# Reading a nanobody interface on a cupin domain

Target, a Cupin 2 conserved barrel domain-containing protein from Aureobasidium: MAPKSRKEAEAEVRGWGFSHVFTWTDRPNAHYPPHTHAGVTTHLVLKGSLTLTYPDDPDPRKEQCHVGDRFDVDANKCHEVWIGPEGCTYVIGE

Starting nanobody: QVQLVESGGGLVQAGGSLRLSCAASGSTSNIQKMGWYRQAPGKQRELVAAIFEGRLRIYADSVKGRFTLSRDNAKNTVYLQMNSLKPEDTAVYYCNVRLDDEYWGQGTQVTVSS

This is the structural model for those sequences.
């Protein structure tokens, strides 16, 4: 199936119930240290990959996300992200 | 072209407060991210706090509850209110703005003494 366009992906995320939706691109190997945000967010990967971990979980694991994968982060949940070697483009909903 | 003017750093005792500001000027009509990074001696530059698309705020876990990021859209200025400062917060703080490219300030020193 052809890759989903930015507009189609943003519409899909809005359909999941998120009111503020935007597409974000990170450069290769960018690193987000453990961080939080106040509300629930969703993420739908359009291009590239990233690795996600929840360092405050009892047995934290690294999870890879690729094109088509979705991950949600609960309000105030600490998480850490490494952007893959090709960068990553993903839709964020909040 | 975007120019960034940082201010507000300095020396403060532990438990104290500082407020950093970063004013963006020039071609600022499409700012995608504004925020602050810091770099302590011998460490890599790390994210402190950022506002994405004018709305989504993220904070490094090490500063959550102590630092507050705010933006004055009329002035294209972002502020970092730093409360309950600790010696571990000692670093050069860099303003960061992204449009198509990333822009960085020259940095402002924050030193927290015990």
């Amino acid at each position: 199936m052809a890759p989903k366009s930015r507009k189609e992906a943003e519409a899909e995320v809005r359909g999941w119930g998120f009111s503020h939706v935007f597409t974000w691109t990170d450069r290769p190997n960018a690193h987000y240290p453990p961080h939080t945000h106040a509300g629930v967010t969703t993420h739908l990967v359009l291009k590239g990959s990233l690795t996600l971990t929840y360092p405050d979980d009892p047995d934290p694991r690294k999870e890879q996300c690729h094109v088509g994968d979705r991950f949600d982060v609960d309000a105030n949940k600490c998480h850490e992200v490494w952007i893959g070697p090709e960068g990553c483009t993903y839709v964020i909903g909040e | 072209q975007v120019q960034l003017v940082e201010s507000g750093g300095g020396l403060v005792q532990a438990g104290g407060s500082l407020r950093l500001s970063c004013a963006a000027s020039g071609s600022t009509s499409n700012i995608q991210k504004m925020g602050w990074y810091r770099q302590a001696p011998g460490k890599q530059r790390e994210l402190v706090a950022a506002i994405f698309e004018g709305r989504l705020r993220i904070y490094a876990d090490s500063v959550k509850g102590r630092f507050t990021l705010s933006r004055d859209n009329a002035k294209n200025t972002v502020y970092l209110q730093m409360n309950s400062l600790k010696p571990e917060d000692t670093a050069v703080y860099y303003c960061n703005v992204r449009l198509d490219d990333e822009y960085w300030g020259q940095g402002t020193q924050v030193t927290v003494s015990s």

The site spans target strand residues H20, F22, W24, Y32 and E94 and the loop from P33 to H37. The nanobody approaches it with all three CDRs and part of its framework. Numbering runs sequentially along each chain, without an antibody numbering scheme.

All structures and outcomes here are computed, and none has been confirmed by experiment. Each variant makes substitutions in the nanobody and is compared with the parent sequence, the best design so far.

## Variant 1

What happens when R57M in CDR2 joins R98L in CDR3?

Result: The pair ranks higher and is carried forward. Position 57 only grazes target T36 and H37, whether arginine or methionine. L98 still packs against target W24 but lacks the arginine's hydrogen bond to the T25 backbone. These contacts do not explain the gain, and neither substitution can be credited alone.

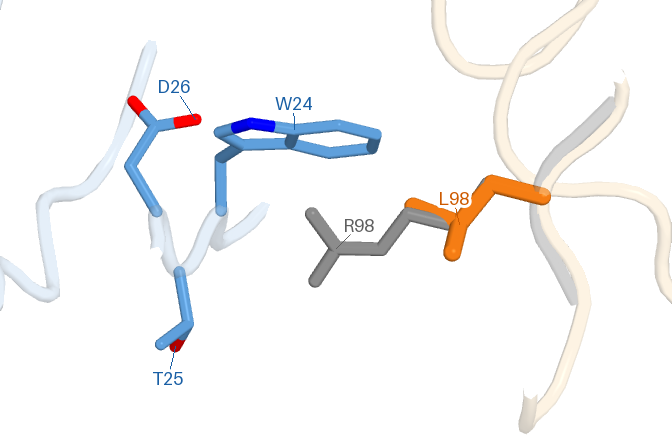
R98L beside target W24, T25 and D26, with the old side chain gray, the new one orange and target residues blue. Dashes in these pictures mark polar contacts in a single prediction; the text follows the consensus of the predictions, so the two can differ.

## Variant 2

How do E53M and L56I, both in CDR2, fare?

Result: They are expected to reduce affinity sharply, and no reliable binding pose emerges. In the parent, E53 rests on target F22, while L56 lies against F22, H37 and E94 and hydrogen-bonds to E94 through its backbone. Lost charge at 53 or altered branching at 56 could be responsible.

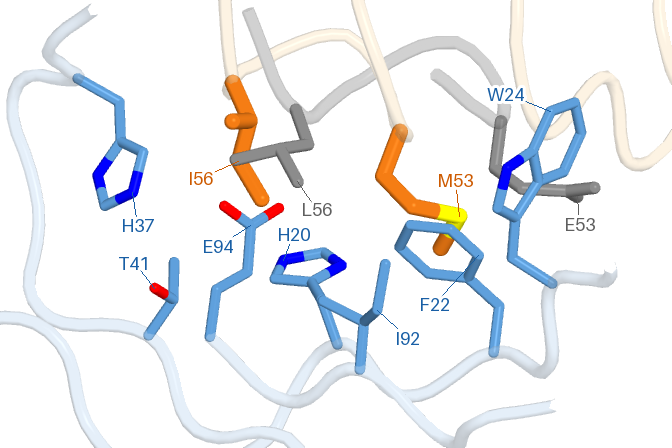
L56I and E53M near target F22, H37 and E94.

## Variant 3

What do the CDR2 aromatics R55Y and L56W bring?

Result: The variant ranks far lower, with no dependable placement on the target. The parent's R55 leans on target H20, and L56 sits among F22, H37 and E94. Two bulky rings may crowd this patch.

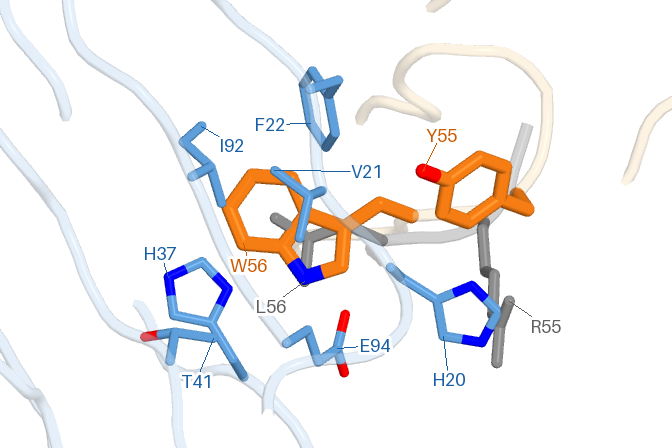
L56W and R55Y near target H20, F22, H37 and E94.

## Variant 4

What follows from K33S in CDR1 with Y59F in CDR2?

Result: The pair is expected to hurt considerably, leaving the pose uncertain. The parent's K33 packs on target W24, which a short serine may not reach. Its Y59 bonds to target T36 backbone to backbone, something phenylalanine could also do.

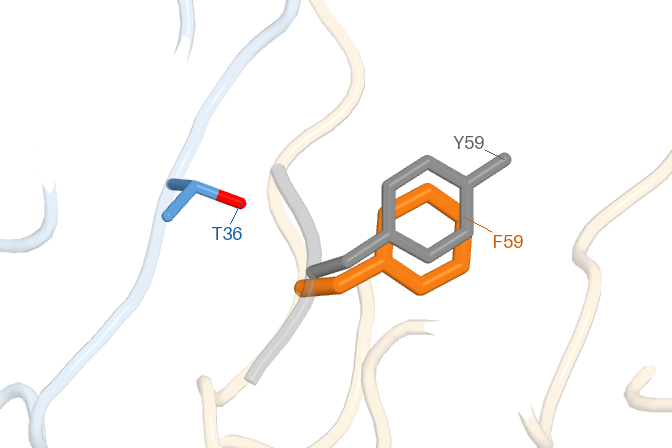
Y59F beside target T36.

## Variant 5

How does the design respond to E53D in CDR2 and D100E in CDR3?

Result: The pair is expected to enhance affinity and enters the parent sequence. D53 keeps the contact with target F22 and now also packs against and hydrogen-bonds to H20, although nanobody I58 loses touch with target Y32. Position 100 has no stable contact in either form. The shorter acid plausibly places its carboxylate better for the histidine, but the two substitutions are not tested separately.

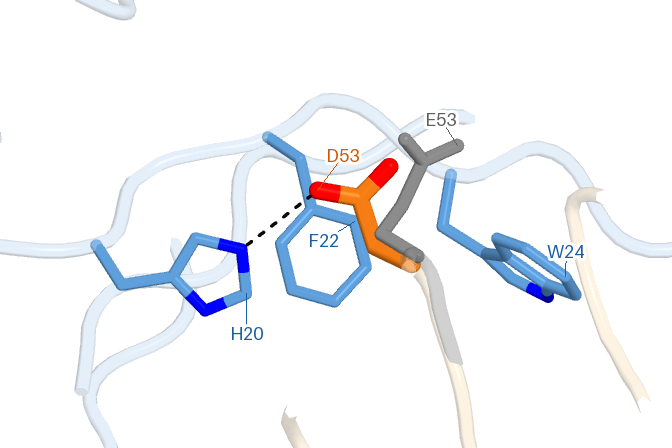
E53D near target H20, F22 and W24.

## Variant 6

What is the effect of D53T and I58G in CDR2?

Result: This variant ranks much lower and has no trustworthy pose. Threonine removes the carboxylate facing target H20, and glycine removes the side chain that lies on target H35 and H37. Either loss could matter.

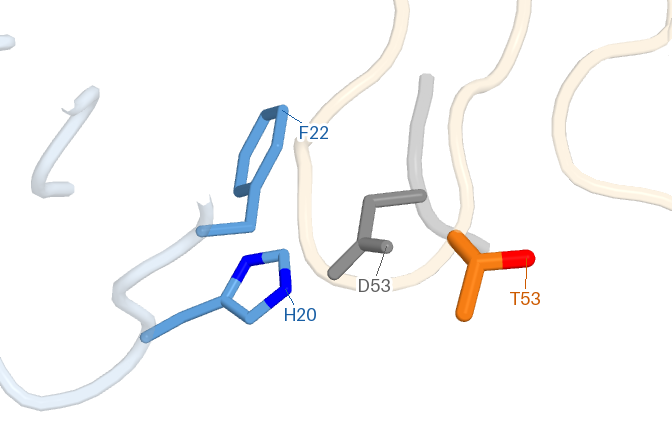
D53T near target H20 and F22, with the variant overlaid on the parent's pose.

## Variant 7

What does L98R, restoring the original CDR3 residue, do?

Result: It is expected to help and is kept, so the parent sequence now carries E53D, R57M and D100E. Arginine packs on target W24 as leucine does and regains the hydrogen bond to the T25 backbone. Its long stem and polar tip seem to suit a ring with exposed backbone beside it. This also hints that R57M supplies the gain in variant 1, although the surrounding sequence differs.

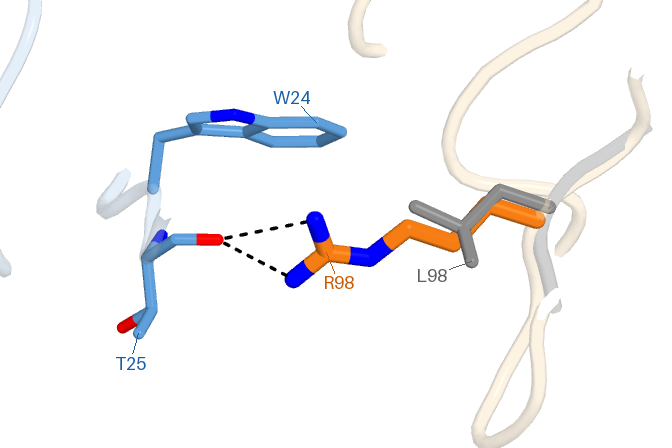
L98R beside target W24 and T25.

## Variant 8

How do F52W and Y59R in CDR2 compare with the parent?

Result: They rank far lower, and the nanobody adopts a different pose. The parent's F52 packs on target F22 and W24, whereas W52 only brushes target D57 and E63. R59 trades the backbone bond with target T36 for a salt bridge to D69 and a hydrogen bond to the Q64 backbone. These new contacts evidently do not make up for the original ones.

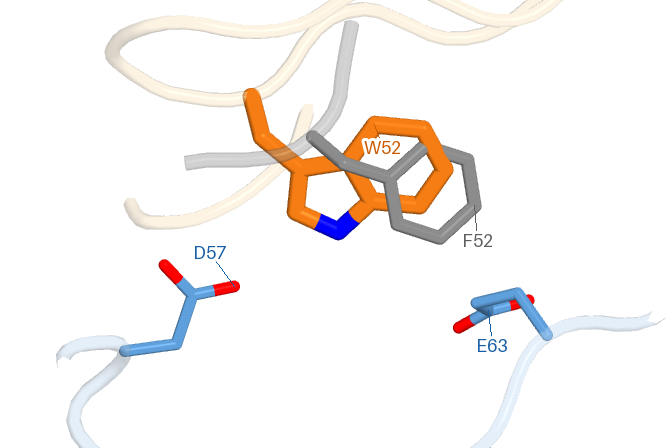
F52W near target D57 and E63, with the parent overlaid on the variant's pose.

## Variant 9

What comes of L56Q with Y59F in CDR2?

Result: A large reduction in affinity is expected. F59 preserves the backbone bond to target T36. Q56 still touches target E94 but contacts F22 in place of H37, and nanobody D53 stops packing on target H20. The contacts point toward the polar glutamine, though Y59F may contribute.

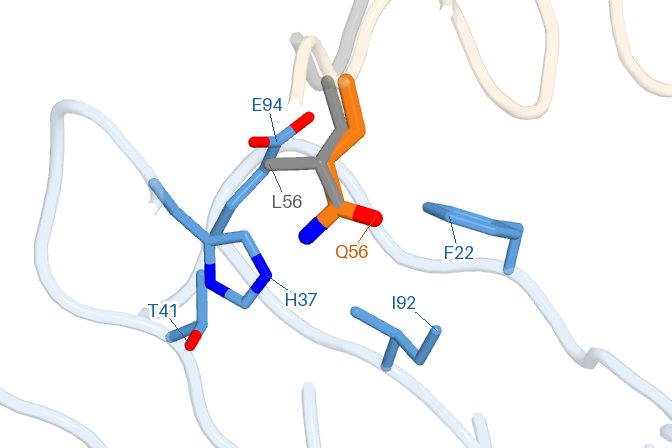
L56Q among target F22, H37 and E94.

## Variant 10

How does K33V in CDR1 combine with D53Y in CDR2?

Result: The combination is expected to hurt badly, and the nanobody finds no convincing position. Valine shortens the side chain resting on target W24, while tyrosine puts a large ring where a small acid bonds to target H20. Their effects cannot be separated.

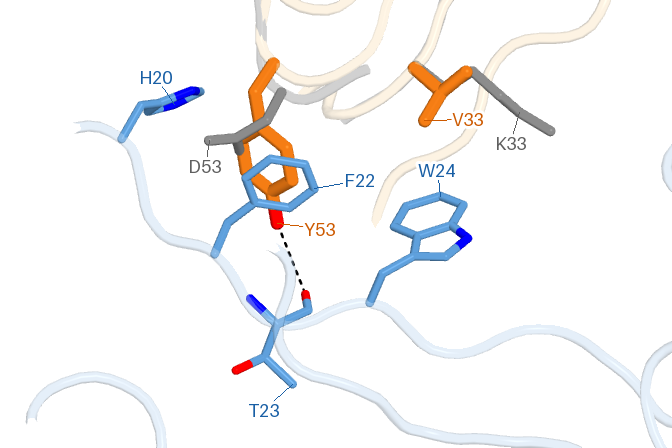
D53Y and K33V near target H20, F22 and W24.

## Variant 11

What changes with F52Y and L56F in CDR2?

Result: The variant ranks much lower. Y52 keeps the packing on target F22 and W24 and adds a hydrogen bond to Y32. F56 retains target H37 and E94 and also reaches F22, T41 and I92. The added contacts do not explain the drop, though the larger side chains may fit with some strain.

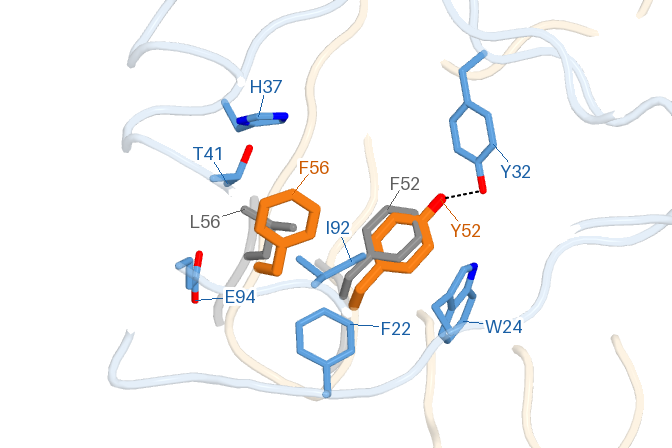
L56F and F52Y among target F22, W24, Y32, H37 and I92.

## Variant 12

Where do K33R in CDR1 and L56N in CDR2 leave the design?

Result: It ranks far below the parent, without a reliable pose. Arginine keeps the positive charge beside target W24 but has a broader tip. Asparagine replaces the hydrophobic leucine against target H37 and E94 with an amide. The latter is the bigger chemical change, but either could be at fault.

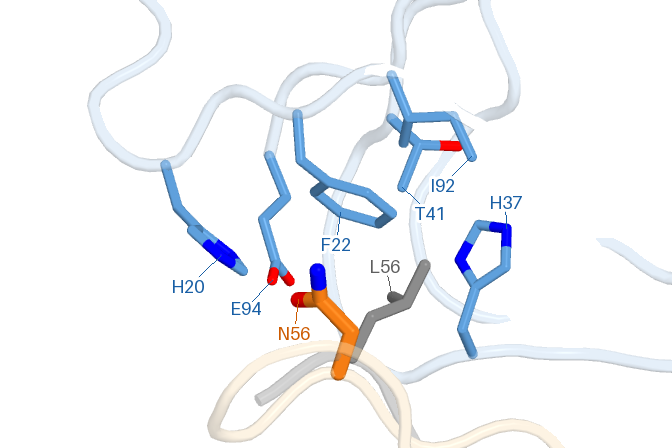
L56N near target F22, H37 and E94, with the variant overlaid on the parent's pose.

## Variant 13

What do K33W in CDR1 and R98N in CDR3 do together?

Result: They are expected to reduce affinity substantially. W33 packs on target W24 and Y32. Nanobody F52 gains contacts with target Y32 and I92, and nanobody Q32 bonds to the target T23 backbone. N98 still touches W24 but loses the bond to T25. That loss fits variant 7, although the tryptophan may share the cost.

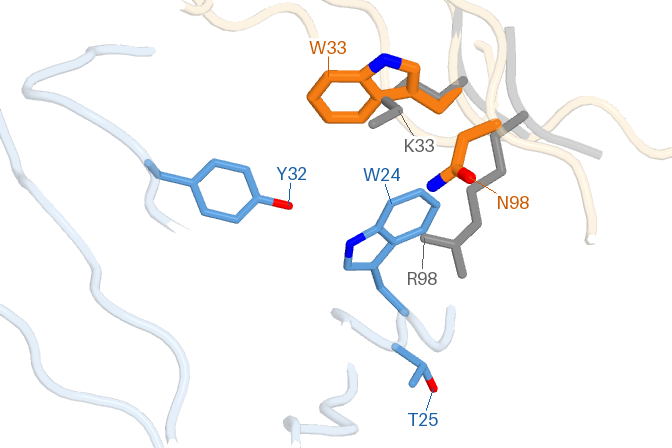
K33W and R98N beside target W24, T25 and Y32.

## Variant 14

How does R55H alone in CDR2 fare?

Result: It ranks lower. H55 stays on target H20 and adds packing and a hydrogen bond with E94, which the nanobody's L56 backbone now bonds to as well. However, nanobody D53 no longer packs on H20. The ring may disturb that neighboring fit more than the new bonds can repay.

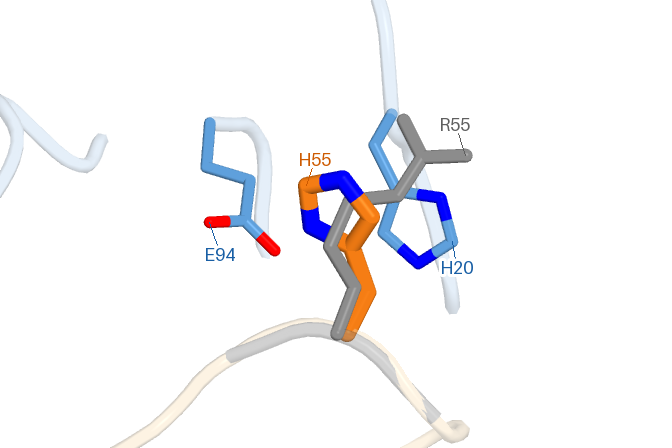
R55H beside target H20 and E94.

## Variant 15

What is the outcome of I58K and Y59M in CDR2?

Result: The pair is expected to hurt greatly, and the pose becomes unreliable. Lysine brings a flexible, charged chain where isoleucine packs on target H35 and H37. Methionine could in principle keep the backbone bond to target T36, so suspicion leans toward position 58.

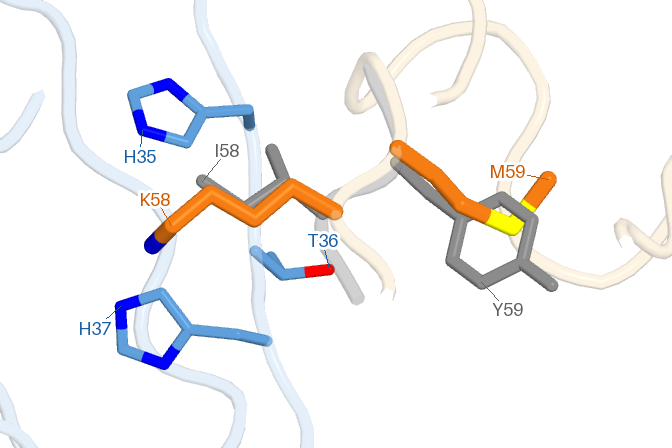
I58K and Y59M beside target H35, T36 and H37, with the variant overlaid on the parent's pose.

## Variant 16

What happens when K33V in CDR1 is paired with D53G in CDR2?

Result: The ranking is far lower, with no well-defined complex. Glycine leaves no side chain to meet target H20 and F22, and valine offers less reach toward W24. Since variant 10 also contains K33V, that substitution could account for both outcomes.

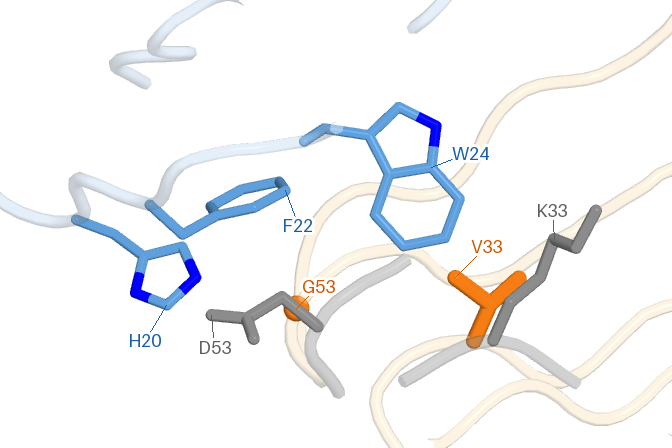
D53G and K33V near target H20, F22 and W24.

## Variant 17

What does L56R do by itself in CDR2?

Result: It is expected to reduce affinity markedly. R56 packs on target F22, I92 and E94 and hydrogen-bonds to H37 and H43, while nanobody K64 gains a bond to target T36. Nanobody F52, however, loses target F22 and picks up Y32. The long, charged side chain may unsettle the aromatic packing. This single substitution supports the inference that leucine's size, shape and nonpolar character suit the position.

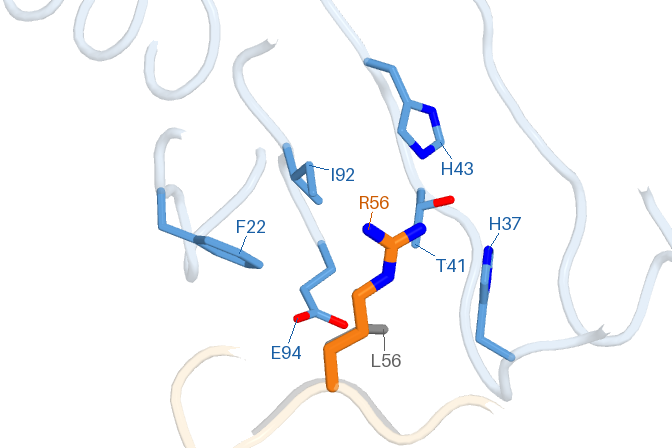
L56R among target F22, H37, H43, I92 and E94.

## Variant 18

How do F52I and D53F in CDR2 perform?

Result: They rank far lower and yield no credible pose. The parent's F52 ring spans target F22 and W24, and its D53 bonds to H20. Moving the ring one position along while removing the acid probably preserves neither interaction.

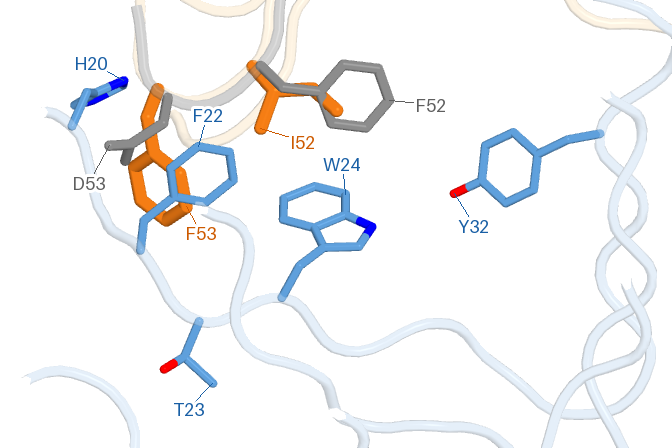
F52I and D53F near target H20, F22 and W24.

## Variant 19

What results from R55Q and Y59L in CDR2?

Result: The variant ranks about level with the parent, which stays in place. Q55 still packs on target H20, and L59 keeps the backbone bond to T36. The nanobody's L56 backbone gains a bond to target E94, while its K64 loses contact with T36. In this combination, neither the charge at 55 nor the ring at 59 appears essential.

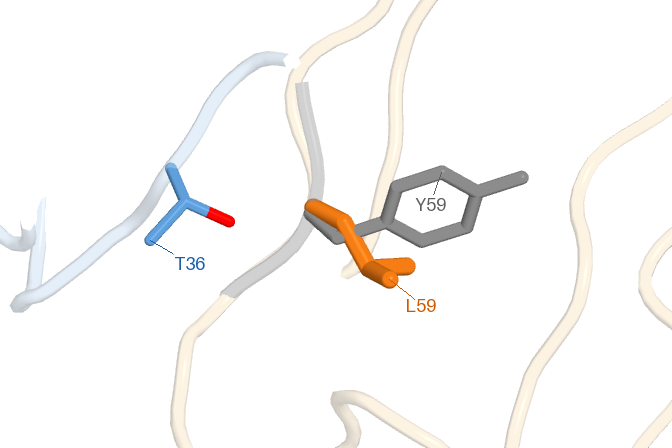
Y59L beside target T36.

## The final design

Variant 7 is the best overall. With E53D, R57M and D100E, it ranks far higher than the starting nanobody and has a confidently predicted interface.

Final sequence: QVQLVESGGGLVQAGGSLRLSCAASGSTSNIQKMGWYRQAPGKQRELVAAIFDGRLMIYADSVKGRFTLSRDNAKNTVYLQMNSLKPEDTAVYYCNVRLEDEYWGQGTQVTVSS

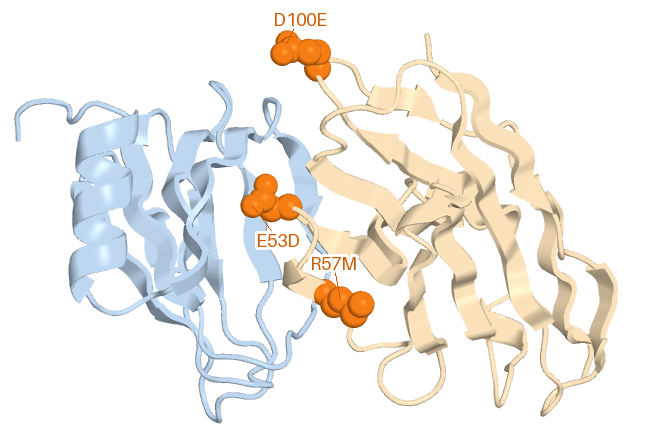
The final complex, with the target pale blue, the nanobody pale orange and side chains that differ from the start as orange spheres.

## What this target wants

The predictions favor covering the target's aromatic face, F22 and W24, with a phenylalanine at nanobody position 52 and long side chains at 33 and 98. Arginine at 98 has direct support, since it outranks leucine and also bonds to the target T25 backbone. The evidence for F52 and K33 comes only from paired substitutions.

Beside target H20, the predictions favor a short acid at nanobody position 53, with arginine or possibly glutamine at 55. Against target H35, H37 and E94, they favor medium-sized hydrophobic residues: leucine at 56 and isoleucine at 58. Every variant that replaces L56 ranks far lower, though only L56R is tested alone.

Nanobody Y59 and framework D61 hold target T36 and P34 through backbone hydrogen bonds, and leucine appears tolerable at 59. M57 and E100 belong to the best design but have no clear contact role.

The predictions argue against adding bulk or polarity at 56, placing histidine at 55, or stripping the side chains from 53 and 58. Extra contacts alone are a poor guide here, since several variants gain them and still rank lower.